# Exploring a nanobody interface with a DUF2513 domain-containing protein

The starting design was a 126-residue nanobody against a DUF2513 domain-containing protein. All structures and binding effects described here were inferred by computation, not observed experimentally.

Target sequence: MKRNWDLIRLILIAVEENEDHNKTITDKDIPGHDPALVAYQMRLLKEAGLVDAHCVAFTSEPGECFVFSLTWEGHEFLDQIRSKTLWNKTVGVIQEKGLDLSFSTIKAAAAAVAKSLINF

Starting nanobody: EVQLVESGGGLVQAGDSLRLSCTASGRTSRIFAMAWFRQAPGKEREFVSVINARAGLFDYADSVRGRFSISADSAKNTVYLQMNSLKPEDTAVYYCAVREPGTGIGYADEKGYSHWGQGTQVTVSS

The predicted pose of the binder on its target:
Amino acid sequence: MKRNWDLIRLILIAVEENEDHNKTITDKDIPGHDPALVAYQMRLLKEAGLVDAHCVAFTSEPGECFVFSLTWEGHEFLDQIRSKTLWNKTVGVIQEKGLDLSFSTIKAAAAAVAKSLINF
Amino acid sequence: EVQLVESGGGLVQAGDSLRLSCTASGRTSRIFAMAWFRQAPGKEREFVSVINARAGLFDYADSVRGRFSISADSAKNTVYLQMNSLKPEDTAVYYCAVREPGTGIGYADEKGYSHWGQGTQVTVSS
Repeated sequence: MKRNWDLIRLILIAVEENEDHNKTITDKDIPGHDPALVAYQMRLLKEAGLVDAHCVAFTSEPGECFVFSLTWEGHEFLDQIRSKTLWNKTVGVIQEKGLDLSFSTIKAAAAAVAKSLINF
Repeated sequence: EVQLVESGGGLVQAGDSLRLSCTASGRTSRIFAMAWFRQAPGKEREFVSVINARAGLFDYADSVRGRFSISADSAKNTVYLQMNSLKPEDTAVYYCAVREPGTGIGYADEKGYSHWGQGTQVTVSS
């Protein structure tokens, strides 16, 4: 299984939009996506320090994850990519340069796209 | 205490379009996603579509993919099901339902839904 940045973005949005702070977002709560792939992204987001989550991933079955909230760094990252318009431009800039999507290329490209839209 | 009111059902001919609405009221802040299910006579209730409009997430049953479209107006707590290219096999009572997150139950399984509307009849004649 691979990192899926479009799905990562959607997971972060779903976690932020959850108004019931007593409820978690699970890998079965993301419509249109395979729960096994969702759980994989959630585990990676926890490892990267972007979400607070509990994941069970050590069996032959697909891992299960329960995401409680975004971390501070999770919020900072999502603020750069929440807008669908900015996200599409960010991905486009990276791909036009022949680069792979990564945490560092996304952050750099998103900052550059945001700067180009602000015209003083 | 969520209440769901469906509307837009009716009798149409094969190939026609119909738009269903579902408006939620009451404790709507606990709604994570809204879905449509349907039940044809003598059959089990089946998943049609689901949306989390705030997160931009949605899905469809394979039998309606490409023909039906789900959307939402979050300001009105309303979900729409646009049904195009209707077939006689789409004839059913259509139910709106809401779910909370964290049930551990898949979004296509009716057991994951906490509140249901009374349903609206859709009849497609050939």

Numbering is sequential along each chain, with no antibody scheme applied.

The nanobody sat across a target helix and the long loop after it. From CDR2, Leu57 touched target Leu10, Ile30 and Pro31, Ala55 met target Ala14, and Arg54 paired with target Glu17 and Glu19. From CDR1, Phe32 lay against target Ile25 and Asp29, and Arg30 paired with target Asp20. CDR3 followed the loop, making backbone hydrogen bonds and salt bridges from Arg99 to target Asp29 and Glu100 to target Lys23. This was the initial baseline, the design against which variants were judged until one replaced it.

## Step 1: L57H and G102K

The binder's Leu57 touched target Leu10, Ile30 and Pro31, while Gly102 hydrogen-bonded to target Thr24 and Asp29. The predicted call was sharply reduced binding, and the baseline stood. No reliable docking emerged. Histidine may have been too polar for that hydrophobic patch, or lysine too bulky where the backbones met.

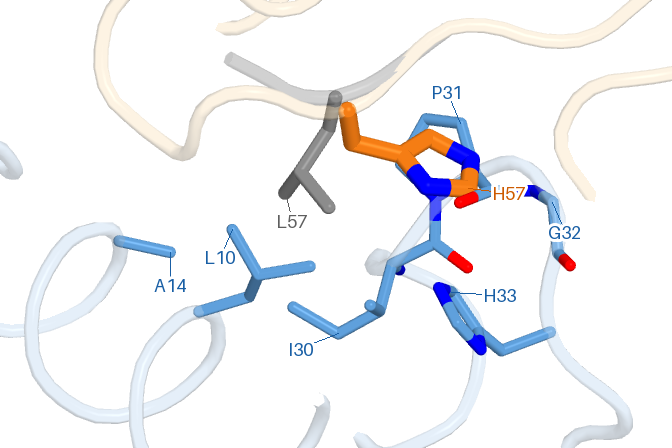
L57H near target Leu10, Ile30 and Pro31, with the old side chain gray, the new one orange and target residues blue. The close-ups each come from a single predicted structure, whose polar contacts are dashed; the text follows the consensus of the predictions, so the two can differ.

## Step 2: N52L and P101A

The binder's Asn52 had no consistent partner, and Pro101 rested on target Ile25. This variant was predicted to bind more tightly and became the baseline.

The pose shifted. Leu52 reached target Pro31, Ala101 met target His21 and Lys23, and Phe32 picked up target Glu17 and Asn18, although Arg30 lost its salt bridge to target Asp20. Covering the proline ring with leucine plausibly helped, as might freeing CDR3 from its own proline.

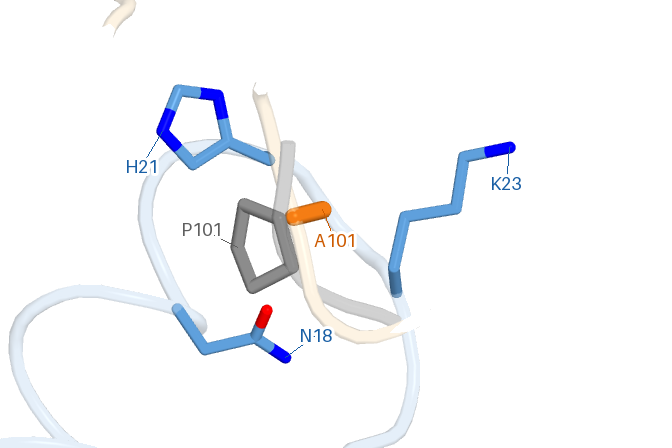
P101A beside target Asn18, His21 and Lys23.

## Step 3: F32H and Y107W

The binder's Phe32 lay against target Glu17, Asn18 and Ile25, and Tyr107 against target Ile30 and Pro31. With these substitutions, the interaction was expected to weaken greatly, so neither was kept. The binder could not be placed with confidence. Histidine offers less nonpolar surface than phenylalanine, and tryptophan may have crowded the loop.

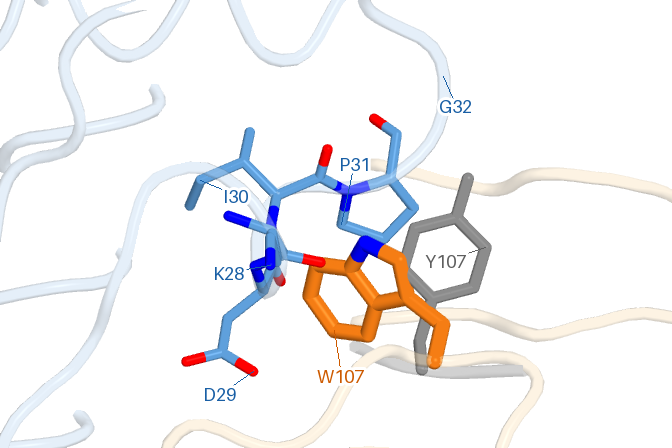
Y107W beside the target loop from Lys28 to Gly32.

## Step 4: L52Y and R54L

The binder's Leu52 touched target Pro31, and Arg54 formed a salt bridge with target Glu17. The pair produced much weaker predicted binding and was discarded. No dependable pose remained. Leucine removed the charge facing the glutamate, while tyrosine may have been too large beside the proline.

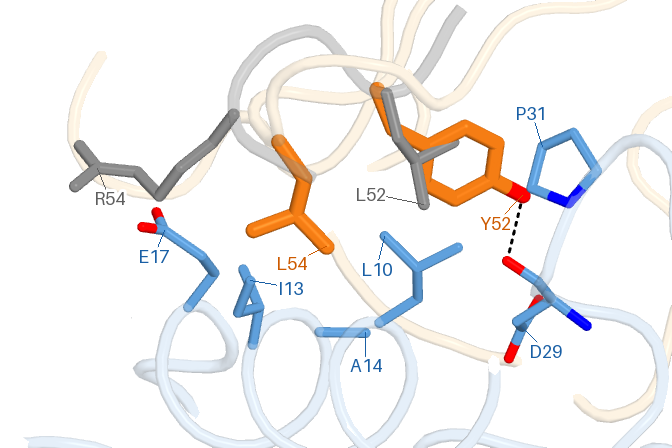
L52Y and R54L near target Glu17 and Pro31.

## Step 5: A55L and E100M

The binder's Ala55 touched target Ile13, and Glu100 made a backbone hydrogen bond with target His21. With both replaced, the modelled binder held the target far less firmly, leaving the baseline in place. Its position was unresolved. Branched leucine may have fitted poorly against the helix, or removing an acid near target Lys23 may have been costly.

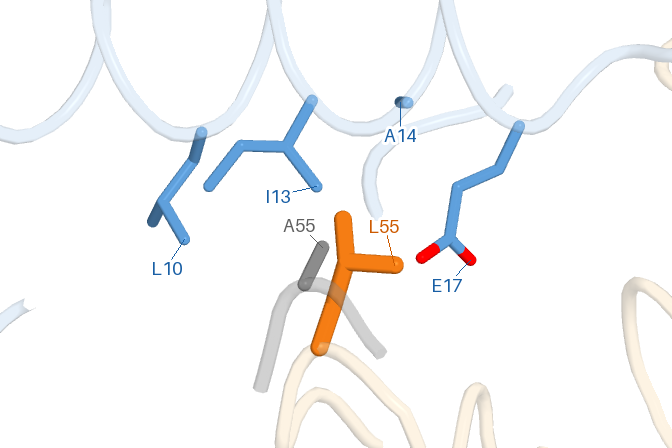
A55L facing target Leu10, Ile13, Ala14 and Glu17.

## Step 6: S29P, I31L and S114K

The binder's Ser29 grazed target His21, Ile31 grazed target Glu17, and Ser114 had no regular partner. The predicted call was greatly reduced binding, and the set was dropped. None of the new residues engaged the target consistently. Elsewhere, contacts with target His21 and Glu17 were traded for others with Asp29 and Gly32, which hardly explained so large a decline.

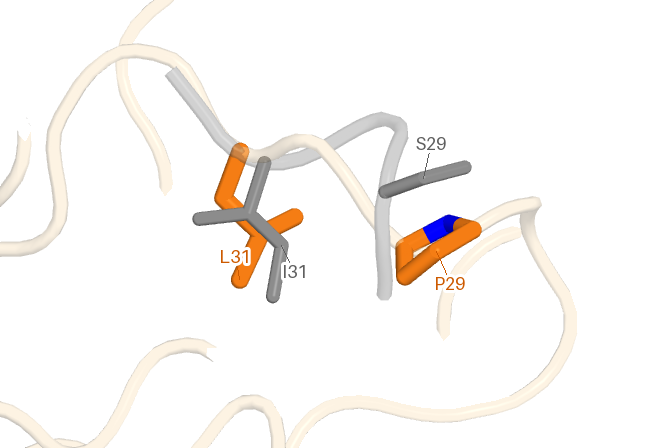
S29P and I31L, with no target residue close enough to be drawn.

## Step 7: S29P, F32W and R54K

The binder's Ser29 brushed target His21, Phe32 touched target Glu17, Asn18 and Ile25, and Arg54 paired with target Glu17. The variant was predicted to bind more tightly, and all three substitutions entered the baseline.

Trp32 kept phenylalanine's partners, added target Ala14 and Asp29, and hydrogen-bonded to the Ala14 backbone. Lys54 lay against target Glu17 without the salt bridge, and Pro29 made no lasting contact. The broad indole, spanning helix and loop, was the most plausible contributor, though it was not tested alone.

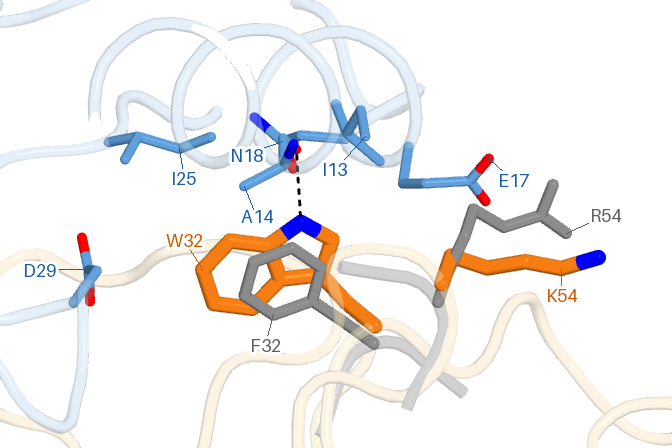
F32W and R54K among target Ala14, Glu17, Asn18, Ile25 and Asp29.

## Step 8: A55W and F58I

The binder's Ala55 now met target Ile13 and Ala14, while Phe58 only skimmed target Pro31 and Gly32. These substitutions were expected to weaken the interaction severely and were not retained. The modelling found no convincing placement. A rigid indole may not have fitted so close to the helix, though isoleucine could also have disturbed CDR2.

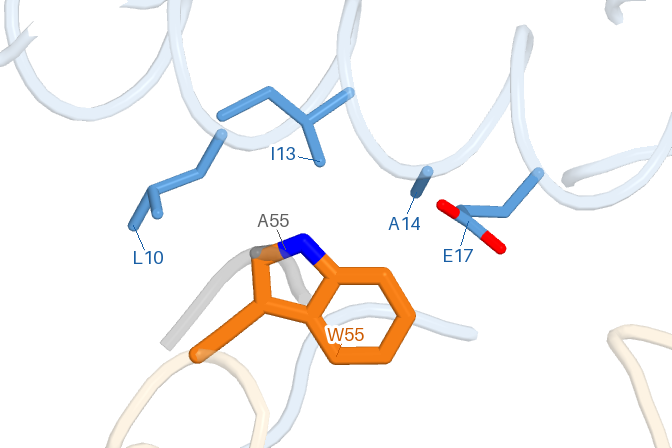
A55W facing target Leu10, Ile13, Ala14 and Glu17.

## Step 9: K54R, F58M and D59E

The binder's Lys54 touched target Glu17. Asp59 rested on target Pro31 and Gly32, which Phe58 only brushed. Together the substitutions produced far weaker predicted binding, so the baseline stayed. No trustworthy pose emerged. Every charge was preserved, which suggested a problem of side-chain length or shape.

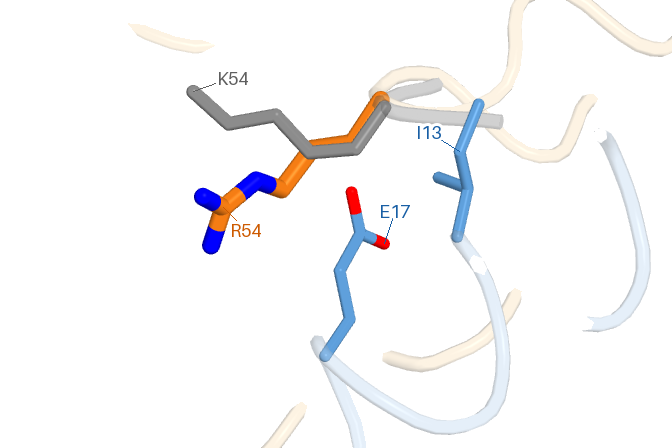
K54R near target Ile13 and Glu17.

## Step 10: L57R, D59L and G106L

The binder's Leu57 contacted target Leu10, Ile30 and Pro31, Asp59 contacted target Pro31 and Gly32, and Gly106 grazed target Lys28 and Asp29. So altered, the modelled binder held on much less firmly and was set aside. Its docking was uncertain. Arginine brought charge to a hydrophobic patch, and leucine in place of glycine may have strained CDR3.

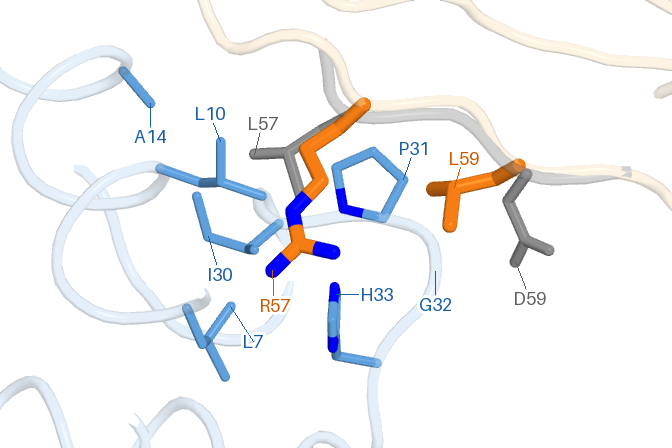
L57R and D59L near target Leu10, Ile30, Pro31 and Gly32.

## Step 11: D59W and A101Q

The binder's Asp59 lay against target Pro31 and Gly32, and Ala101 against target Lys23. The predicted call was a steep loss of binding, and the baseline was unchanged. There was no reliable complex to inspect. Both side chains grew, perhaps beyond the room the target loop allowed.

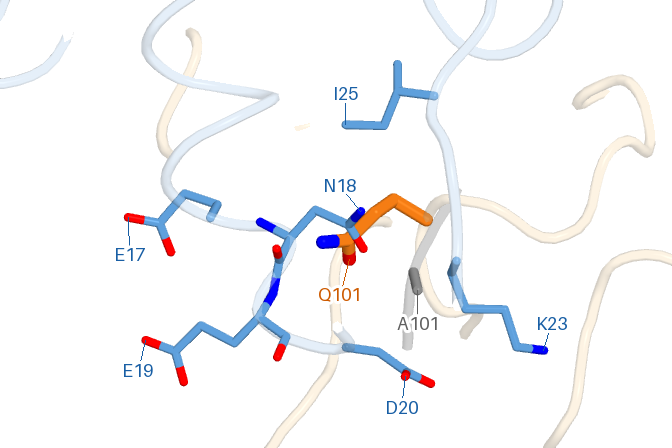
A101Q near target Asn18, Lys23 and Ile25.

## Step 12: G102L and T103S

The binder's Gly102 and Thr103 made backbone hydrogen bonds with target Asn18 and Asp29, respectively. This variant was predicted to bind far less tightly and was not carried forward. It settled into no credible pose. Like lysine in step 1, leucine at 102 may have obstructed the backbone's close approach, although serine's effect could not be separated.

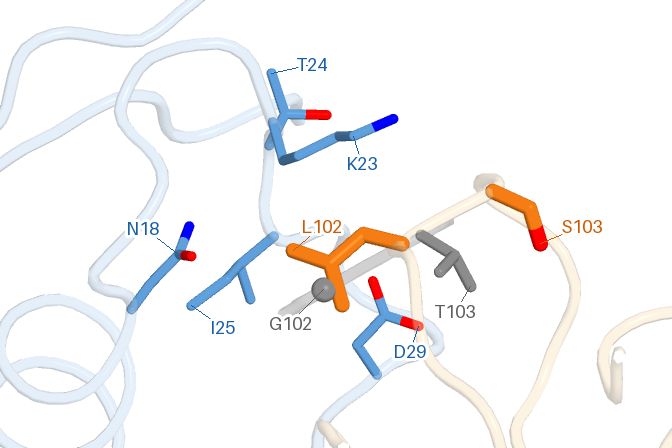
G102L and T103S near target Asn18, Thr24 and Asp29.

## Step 13: A33S and A55M

The binder's Ala33 had no stable target contact, and Ala55 touched target Ile13 and Ala14. With these substitutions, the interaction was expected to strengthen, and the variant became the baseline.

Ser33 remained off the target, but Met55 extended to target Leu10 while retaining Ile13 and Ala14. Leu57 gave up target Leu10 and Ile30, and Trp32 moved its hydrogen bond to the target Asp29 backbone. Glu100 paired with target Lys23, and Gly102 bonded to the target Thr24 backbone. Flexible, unbranched methionine probably followed the helix surface in a way leucine and tryptophan could not, though each came with a different companion substitution.

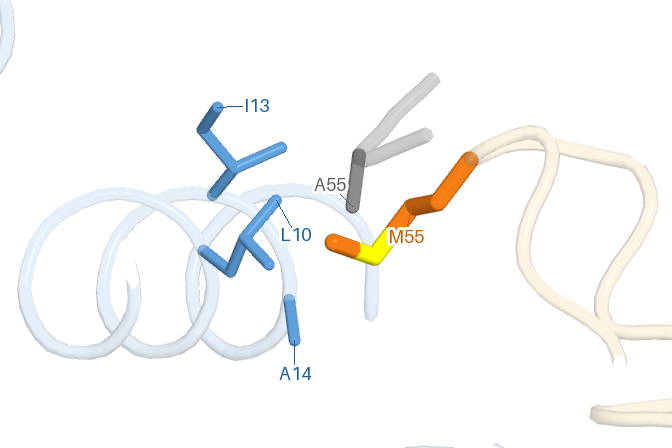
A55M beside target Leu10, Ile13 and Ala14.

## Step 14: L52Y, L57R and I105V

The binder's Leu52 and Leu57 both touched target Pro31, while Ile105 skimmed target Lys28. The combination produced much weaker predicted binding and was dropped. No clear docking was found. Echoing steps 4 and 10, this suggested that the proline suited compact aliphatic neighbours better than tyrosine or arginine.

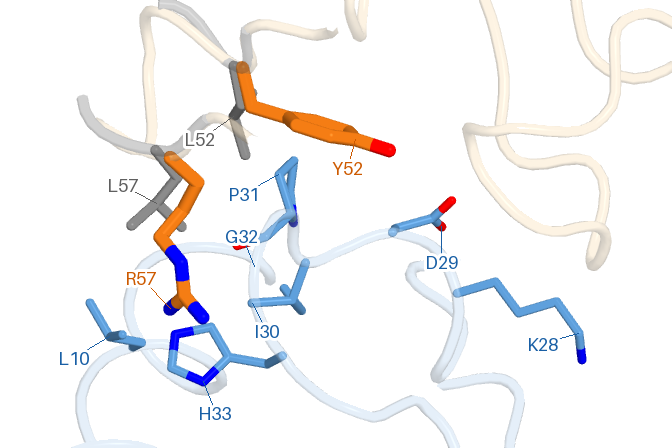
L57R and L52Y near target Leu10, Ile30 and Pro31.

## Step 15: R30K and W32Y

The binder's Arg30 touched target Asp20 and paired with target Glu19, while Trp32 spanned target Ala14, Glu17, Asn18, Ile25 and Asp29. With both exchanged, the modelled binder held the target less firmly, and the baseline remained.

Lys30 preserved the Glu19 salt bridge, but Tyr32 had no persistent contact. Losing the indole's coverage seemed the likelier cause, and new contacts elsewhere, including a salt bridge from Lys54 to target Glu17, did not compensate.

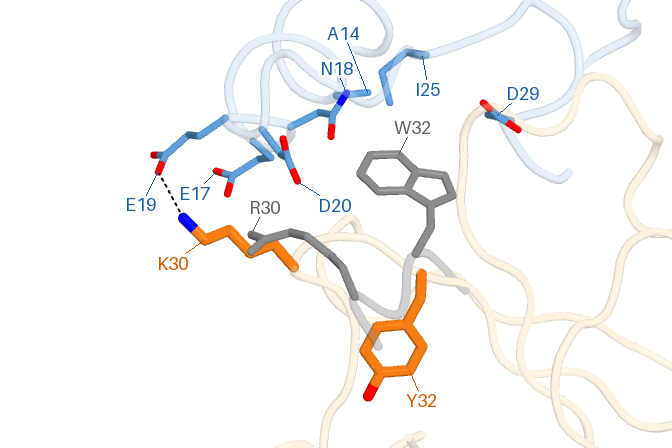
W32Y and R30K near target Ala14, Glu19, Asp20, Ile25 and Asp29.

## Step 16: K54R and I105P

The binder's Lys54 lay along target Glu17 and hydrogen-bonded to its backbone, and Ile105 grazed target Lys28. The predicted call was greatly reduced binding, so neither substitution was kept.

Arg54 formed a salt bridge with target Glu17, as did Arg30, and Pro105 still grazed target Lys28. However, Trp32 lost target Ala14 and Asn18. Arginine may have unsettled the neighbouring tryptophan, or proline may have distorted CDR3.

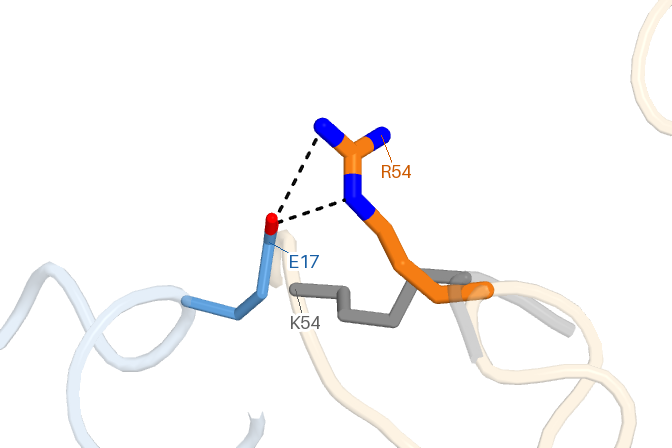
K54R beside target Glu17.

## Step 17: G102T and Y107V

The binder's Gly102 hydrogen-bonded to target Thr24 and Asp29, while Tyr107 covered target Pro31 and bonded to the Gly32 backbone. The substitutions were expected to weaken the interaction drastically and were discarded. The pose was indeterminate. Threonine probably crowded the backbone pairing, and valine lacked tyrosine's reach and hydroxyl.

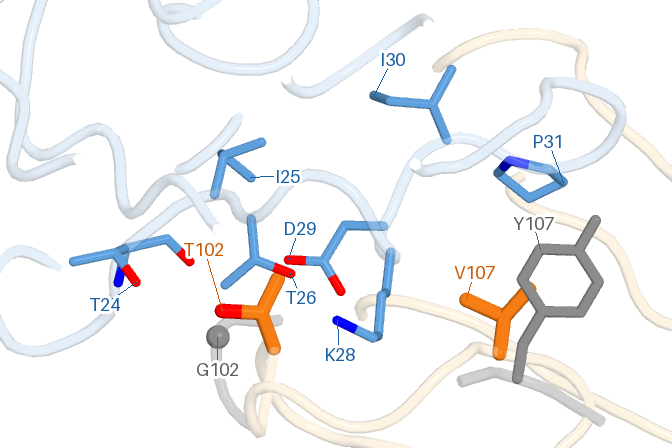
G102T and Y107V along target Thr24, Asp29, Ile30 and Pro31.

## Step 18: R30N, L57F and G106S

The binder's Arg30 engaged target Glu19 and Asp20, Leu57 touched target Pro31, and Gly106 brushed target Lys28. The set produced far weaker predicted binding, and the baseline stood. No secure placement was obtained. Asparagine could not supply the salt bridge, and phenylalanine may have been too bulky beside the proline.

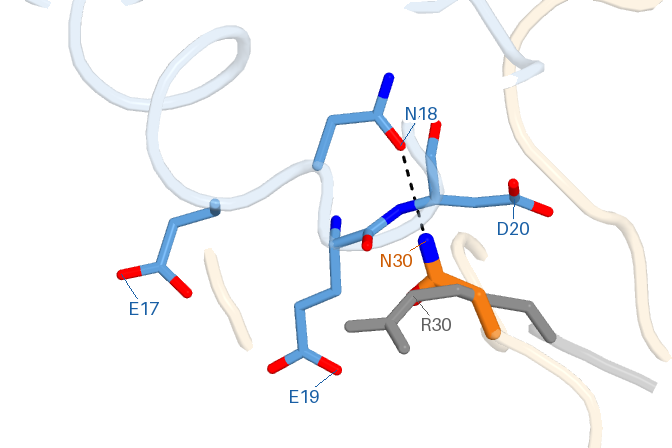
R30N near target Glu17, Asn18, Glu19 and Asp20.

## The resulting design

The best design came from step 13 and carried S29P, F32W, A33S, N52L, R54K, A55M and P101A. Its interface was modelled with confidence, and its predicted binding was far better than at the start.

Final nanobody: EVQLVESGGGLVQAGDSLRLSCTASGRTPRIWSMAWFRQAPGKEREFVSVILAKMGLFDYADSVRGRFSISADSAKNTVYLQMNSLKPEDTAVYYCAVREAGTGIGYADEKGYSHWGQGTQVTVSS

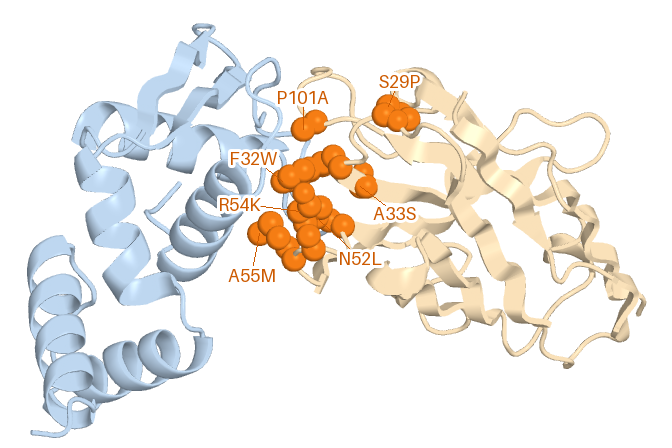
The whole final complex, with the target pale blue, the binder pale orange and side chains that differ from the start as orange spheres.

## What this target wants from a binder

Substitutions always came in groups, so preferences at individual positions remain inferences. The predictions favored tryptophan at binder position 32, bridging the target's helix and loop, and a flexible hydrophobe such as methionine at 55, against target Leu10, Ile13 and Ala14. Around target Pro31, they favored aliphatic Val50, Leu52 and Leu57 together with Tyr107, and the short Asp59 beside target Gly32.

The favored polar arrangement matched the loop's charges, with binder Arg30 facing target Glu19, Arg99 facing Asp29 and Glu100 facing Lys23. At binder position 54, lysine fared better than a return to arginine, despite arginine's salt bridge. Keeping Ala101 small and 102 a glycine appeared to let CDR3 lie against the target backbone.

The predictions argued against any side chain at binder position 102, smaller rings at 32, leucine or tryptophan at 55, larger residues at 59, replacing Tyr107, and aromatic or charged substitutes for the leucines around target Pro31.